Our target was an antibiotic biosynthesis monooxygenase from Gammaproteobacteria. The site spanned helices, loops and a strand, with a methionine-rich patch bordered by charged residues.

Here is the target: MHVTEIVLFRTKPDCADEGLELARKVPQEAAKFGRMREHRTYRSTEDPCLLCHHIVWESMADFEKANAHFSDFPSGPRLMACMEPDMTMHHFELMSQGQGQQAEAVQKA

And here is the 75-residue minibinder we started from: GPTDEELAAAADRMADAFLEKMRREGRRITASLMFQYGFRVIQESMGDEPLEARERAVRVQMTLFQERVAARERQ

Predicted complex (target, then binder):
């Protein structure tokens, strides 16, 4: 069963640029230790210090294996050092999915 | 800042505190709860230390804390 990991965290103001760069690197580093299907990094449109990791693992065991190697992620410890303490991390099982509707604009020459 | 020996001793205390909290609350130990707990405690203890010192504390303590919890669970 695929597992979706959502991590919400804030960078400290004094290392926000470095923190964002590290945040972009960590999921790929984690993927070397567990089977990862995809990853995305988001930044809040309202608070530039608020970031989100969206990671899909092949299984919960893959997350657990990668997490046990956190200190071996080249960027992991430094990213954490750039973060505020109020990080949250949760793991979800997909229950439903669908597609949105798209309005198409047709432009004639 | 703190020595590796001091950071390791702190990781042992963190493991004891985490396990007592989980026992008291009747909660199952998960990797996510353990990671979030360790992260918060380490970050709060480092406060305003320079970035390099904070990074080192995380590198030494996080995996050690997780290992110490796992070792205690195997008993």
């Amino acid at each position: 069963m695929h597992v979706t990991e959502i991590v919400l965290f804030r960078t400290k103001p004094d290392c926000a640029d470095e923190g964002l760069e590290l945040a972009r690197k960590v999921p790929q580093e984690a993927a070397k230790f567990g089977r990862m299907r995809e990853h995305r990094t988001y930044r809040s449109t309202e608070d530039p210090c608020l970031l989100c990791h969206h990671i899909v693992w092949e299984s919960m065991a893959d997350f657990e294996k990668a997490n046990a190697h956190f200190s071996d992620f080249p960027s992991g410890p430094r990213l954490m050092a750039c973060m505020e303490p109020d990080m949250t991390m949760h793991h979800f099982e997909l229950m439903s999915q669908g597609q949105g509707q798209q309005a198409e604009a047709v432009q004639k020459a | 800042g703190p020595t590796d020996e001091e950071l390791a001793a702190a990781a042992d205390r963190m493991a004891d505190a985490f396990l007592e909290k989980m026992r008291r609350e009747g909660r199952r130990i998960t990797a996510s709860l353990m990671f979030q707990y360790g992260f918060r405690v380490i970050q709060e203890s480092m406060g305003d230390e320079p970035l390099e010192a904070r990074e080192r504390a995380v590198r030494v303590q996080m995996t050690l804390f997780q290992e110490r919890v796992a070792a205690r669970e195997r008993q």

The binder's second helix lay against the target from M80 to M89, while its third faced target S71, P77, R78 and A81. Every structure, gain, loss and tie that follows was computed rather than measured.

## Trial 1: E55K

The prediction for E55K suggested far poorer binding. In the third helix, the glutamate had rested against target P77 and formed a salt bridge with target R78. Lysine put a positive charge beside that arginine, probably turning attraction into repulsion.

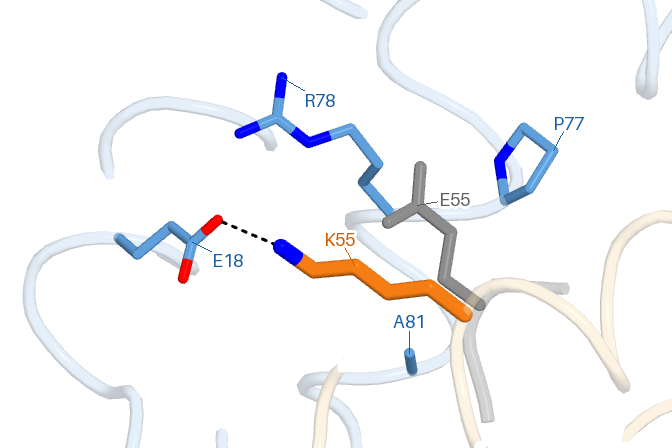
E55K with the old side chain in gray, the new one in orange, and target P77, R78 and A81 in blue. Each close-up shows one of several predicted models, with close polar atoms joined by dashes; some don't hold up in repeat predictions, and the text doesn't count them.

## Trial 2: Q36D

The model suggested that Q36D left affinity lower than before. This second-helix glutamine had lain along target M87, T88 and M89, hydrogen bonding to the M89 backbone. The shorter aspartate hardly reached them, and binder S32 lost its own bond to that backbone.

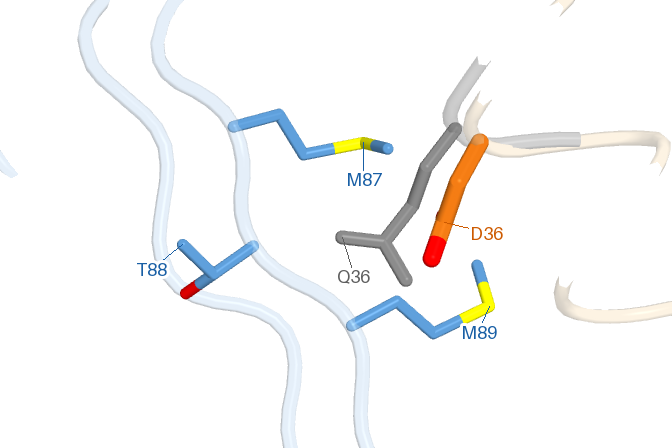
Q36D beside target M87, T88 and M89.

## Trial 3: F35H and E55D

Next came F35H with E55D, and predicted binding deteriorated sharply. Histidine, in the second helix, gained a hydrogen bond to target N67 but gave up phenylalanine's contacts with target M87 and M89. Aspartate kept the salt bridge to target R78 but lost P77. Either swap could have been responsible.

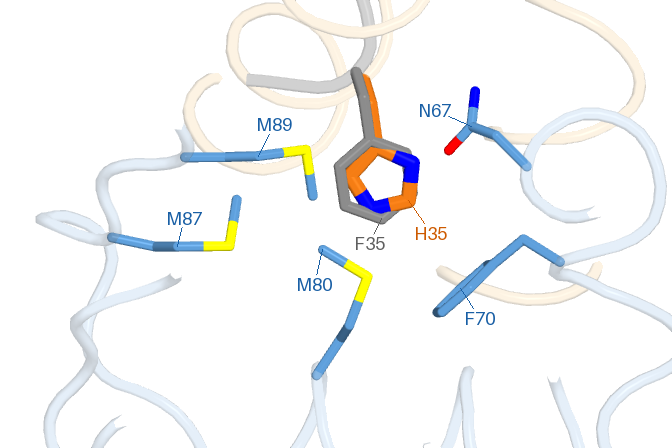
F35H among target N67, F70, M80, M87 and M89.

## Trial 4: S32W

With S32W, computed affinity was roughly preserved. Tryptophan traded serine's hydrogen bond to the target M89 backbone for contact with target F63 and a backbone bond to E64. Nearby, binder Q36 lost some packing, so gains and losses may have cancelled.

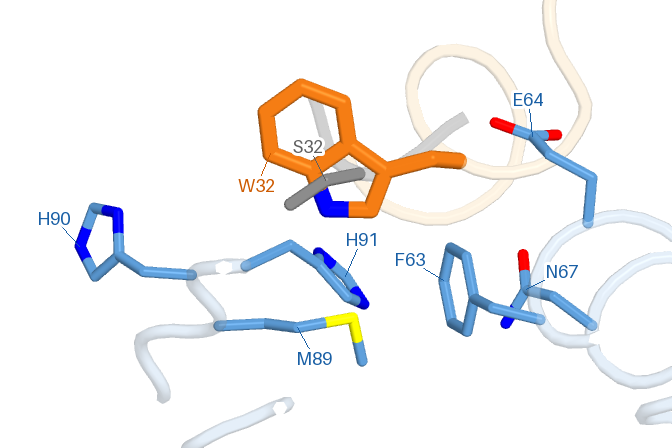
S32W near target F63, E64 and M89.

## Trial 5: Q36D and F39L

Against the best design so far, still the original, Q36D with F39L lost on predicted binding. This time aspartate kept the bond to the target M89 backbone. One turn along, leucine held target M80, M83 and M87 but lacked phenylalanine's reach to E84 and P85. Since Q36D had lost alone, we couldn't blame leucine.

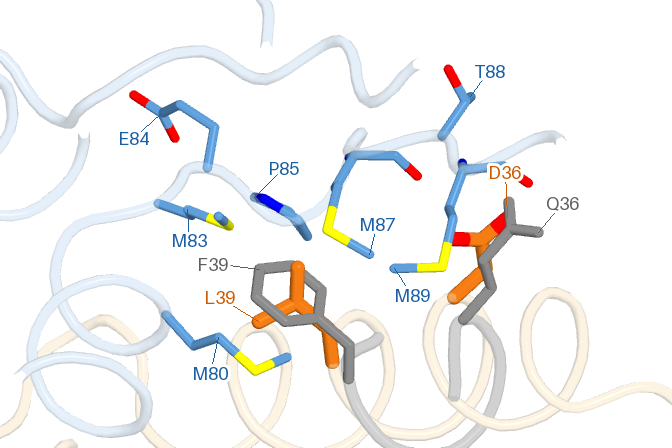
Q36D and F39L facing target M80, M83, M87 and M89.

## Trial 6: R40K

When R40K went into the binder, modelled affinity held about level. Arginine had only grazed target P85 and D86, and lysine just brushed P85. Keeping the same charge at the rim apparently changed little.

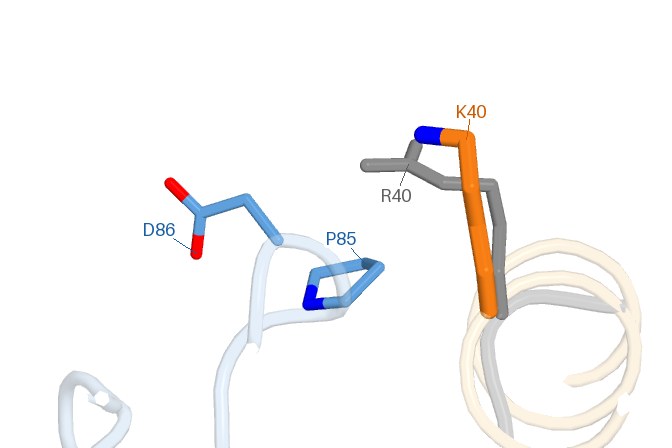
R40K near target P85 and D86.

## Trial 7: Q43K and R59A

The prediction for Q43K with R59A suggested poorer binding. Lysine kept glutamine's hydrogen bonds to the target backbone at M80 and M83 and added one at A81. Alanine preserved arginine's contacts with target S71 and P77. The contacts didn't explain this loss.

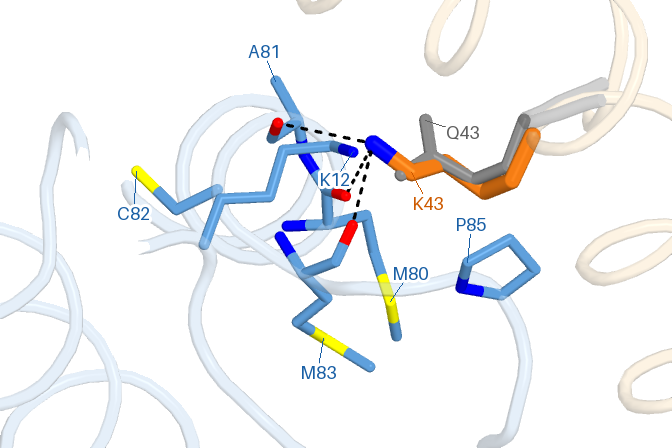
Q43K beside target M80, A81, M83 and P85.

## Trial 8: L51M

The model suggested that L51M left affinity about where it was. This third-helix leucine had touched target R78 and A81, and the flexible methionine also reached C15 and C82. The wider contact brought no clear benefit, so leucine stayed.

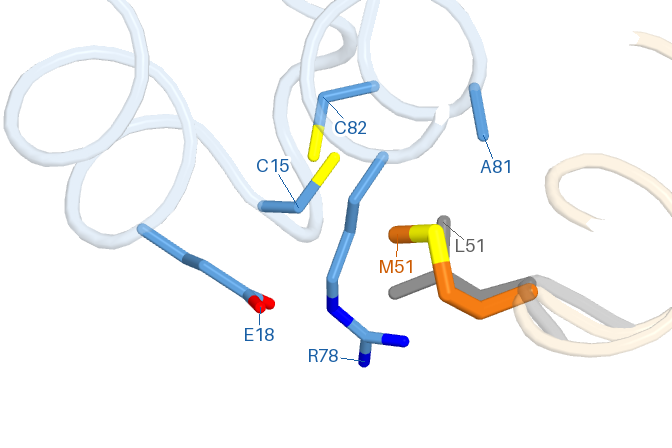
L51M among target C15, R78, A81 and C82.

## Trial 9: R59V and M62S

For R59V with M62S, predicted binding deteriorated. Valine still met target P77, but the backbone hydrogen bond to target S71 disappeared. Serine, like the methionine before it, scarcely met the target. Both new residues favor helices less, which may have unsettled the third helix.

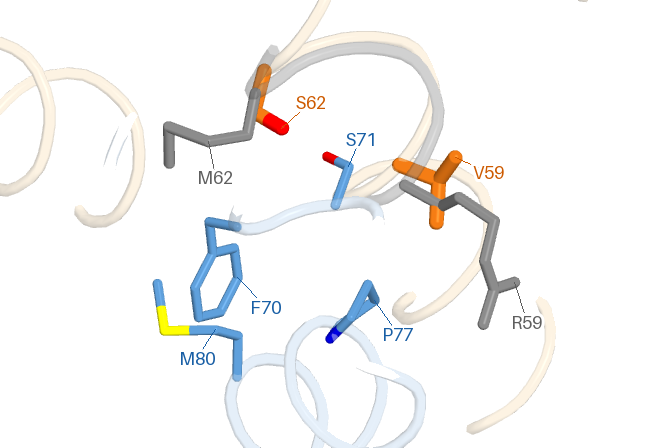
R59V and M62S near target F70, S71 and P77.

## Trial 10: A31I and F39K

Where A31I and F39K were made, computed affinity fell. Isoleucine extended alanine's contact with target F63 to E64 and N67. Lysine bonded to the target E84 backbone but lost phenylalanine's packing against P85 and M87. A charge among methionines may have been costly, though neither swap was tested alone.

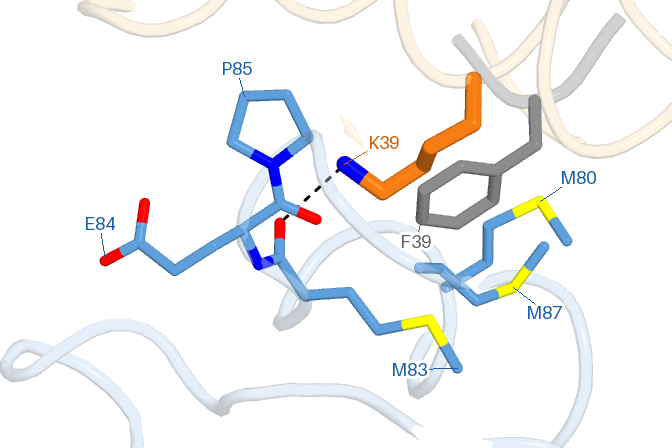
F39K among target M80, M83, E84 and M87.

## Trial 11: Q43L

Against the best design so far, Q43L won on predicted binding. Glutamine's hydrogen bonds to the target backbone at M80 and M83 gave way to leucine packing against those same residues, while contact with P85 remained. This greasy patch seemed to welcome a nonpolar partner. Q43L was carried forward.

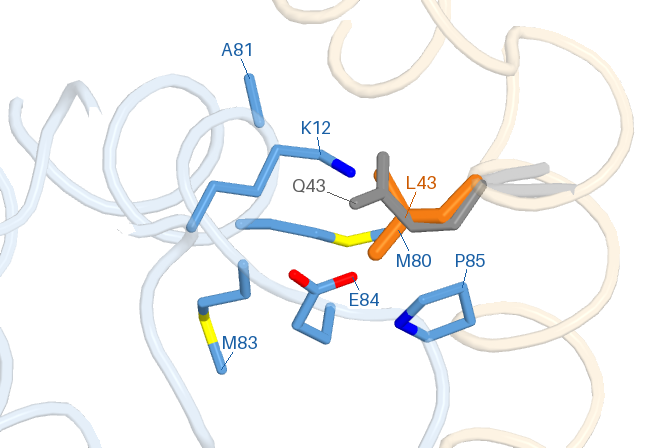
Q43L against target M80, M83 and P85.

## Trial 12: F39S and Q61M

When F39S and Q61M went into that design, predicted affinity rose. Serine touched only target M80, giving up M83, P85 and M87, and binder position 61 made no lasting contact before or after. Elsewhere, binder F35 regained target M80, and binder R54 formed a salt bridge with target D14. The benefit may have been indirect, and we couldn't assign it to either swap. Both were carried forward.

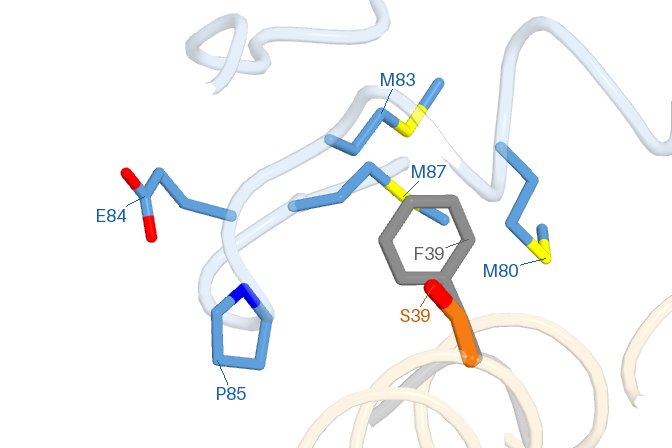
F39S facing target M80, M83, P85 and M87.

## Trial 13: F35A and L43A

The prediction for F35A with L43A suggested essentially unchanged binding. Of the larger residues' contacts, the first alanine kept only target M89 and the second only P85. New hydrogen bonds from binder R59 and Q66 to the target backbone may have compensated. Neither swap was kept.

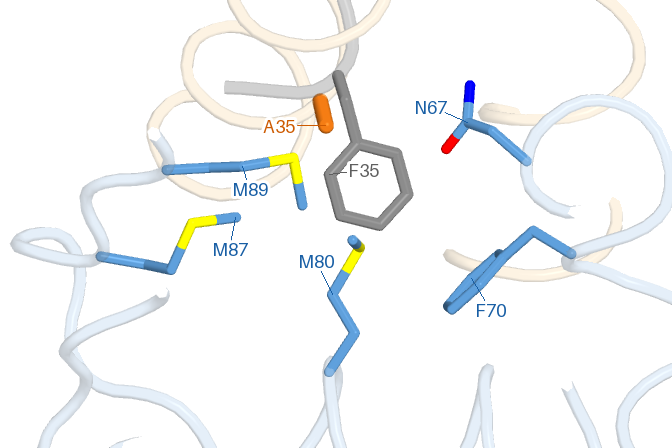
F35A near target F70, M80, M87 and M89.

## Trial 14: R40Y and L43I

The model suggested that R40Y with L43I left affinity much as it was. Tyrosine settled against target P85, which arginine had only skimmed, and isoleucine added target E84 to leucine's contacts. Binder R54 lost its salt bridge to target D14, perhaps offsetting that packing. The best design so far stood.

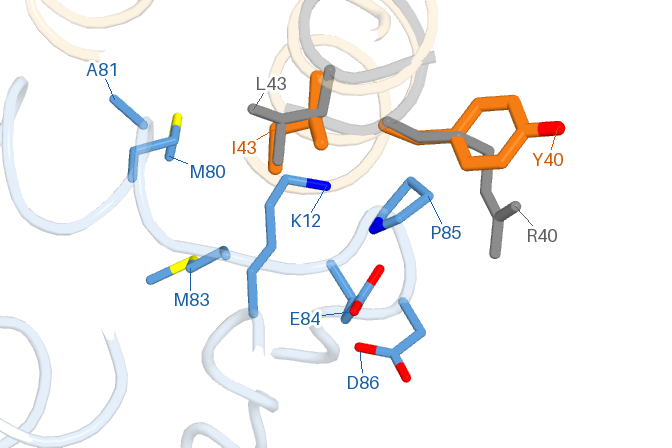
R40Y and L43I beside target M80, M83, E84 and P85.

## Trial 15: L51F

Then came L51F, and predicted binding deteriorated sharply. Phenylalanine kept target R78, A81 and C82 but lost C15, which leucine touched in this design. One lost contact hardly explained so large a drop. Since methionine had been tolerated earlier, the rigid ring may have fitted poorly.

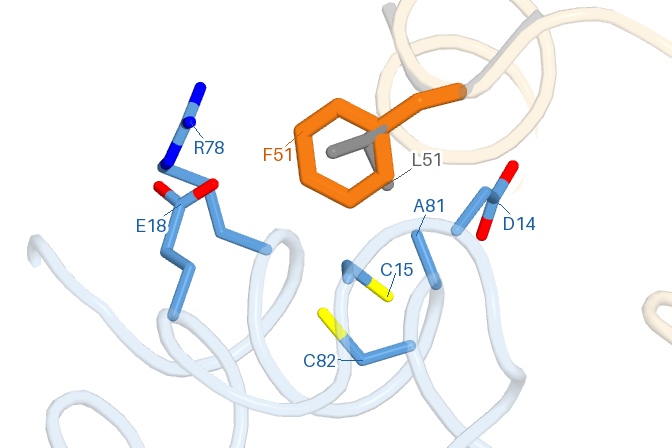
L51F among target C15, R78, A81 and C82.

## Trial 16: Q36Y and Q66T

With Q36Y and Q66T, computed affinity dropped. Tyrosine lay against target M87 and T88, but both it and binder S32 lacked the earlier hydrogen bonds to the target M89 backbone. Binder Q66 had been marginal and threonine made no stable contact, so the strand bonds were the likelier cause.

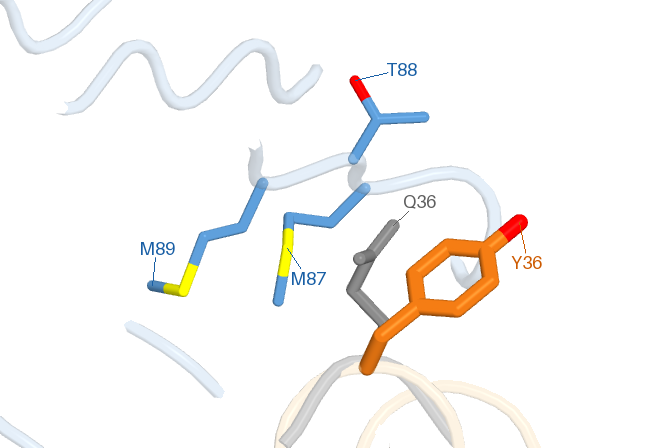
Q36Y along target M87, T88 and M89.

## Trial 17: V58W

Against the best design so far, V58W lost on predicted binding. Tryptophan added target F70 to valine's contacts with P77 and M80. However, binder A31, S39 and L51 lost target F63, M80 and C15, respectively, as though the bulky ring had nudged the helices out of place.

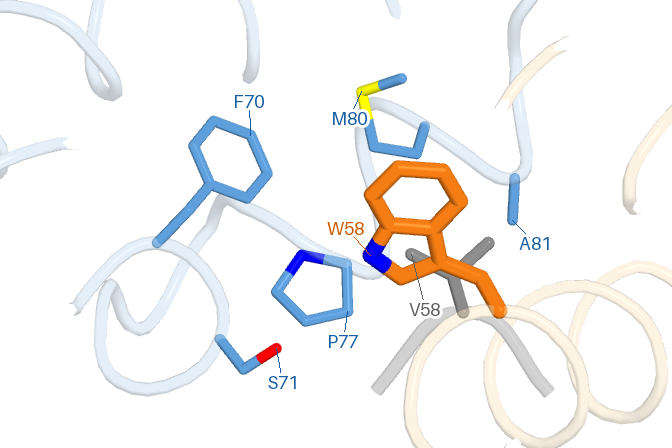
V58W near target F70, P77 and M80.

## What this target wanted

The best design overall carried Q43L, F39S and Q61M. It was predicted to bind far better than the start, with a confidently modelled interface.

Here is its sequence: GPTDEELAAAADRMADAFLEKMRREGRRITASLMFQYGSRVILESMGDEPLEARERAVRVMMTLFQERVAARERQ

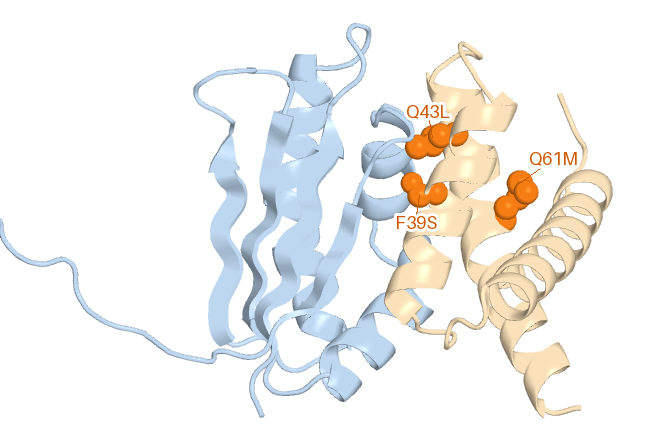
The final complex, with the target in pale blue, the binder in pale orange and the changed side chains as orange spheres.

So what did the predictions favor? On the binder's second helix, they favored Q36 hydrogen bonding to the target M89 backbone, accompanied by S32, and a nonpolar leucine at 43 against target M80, M83 and P85. Binder F35 covered target F70 and nearby methionines, although alanines at 35 and 43 together were tolerated. Position 39 did not need a ring, since serine did well there alongside M61 and L43.

On the third helix, they favored glutamate at 55 opposite target R78, arginine at 54 within reach of target D14, and modest nonpolar side chains: leucine or methionine at 51 and valine at 58.

They argued against a positive charge at binder position 55, bulky rings at 51 or 58, and aspartate or probably tyrosine at 36. Extra contacts alone were no guarantee of better predicted binding.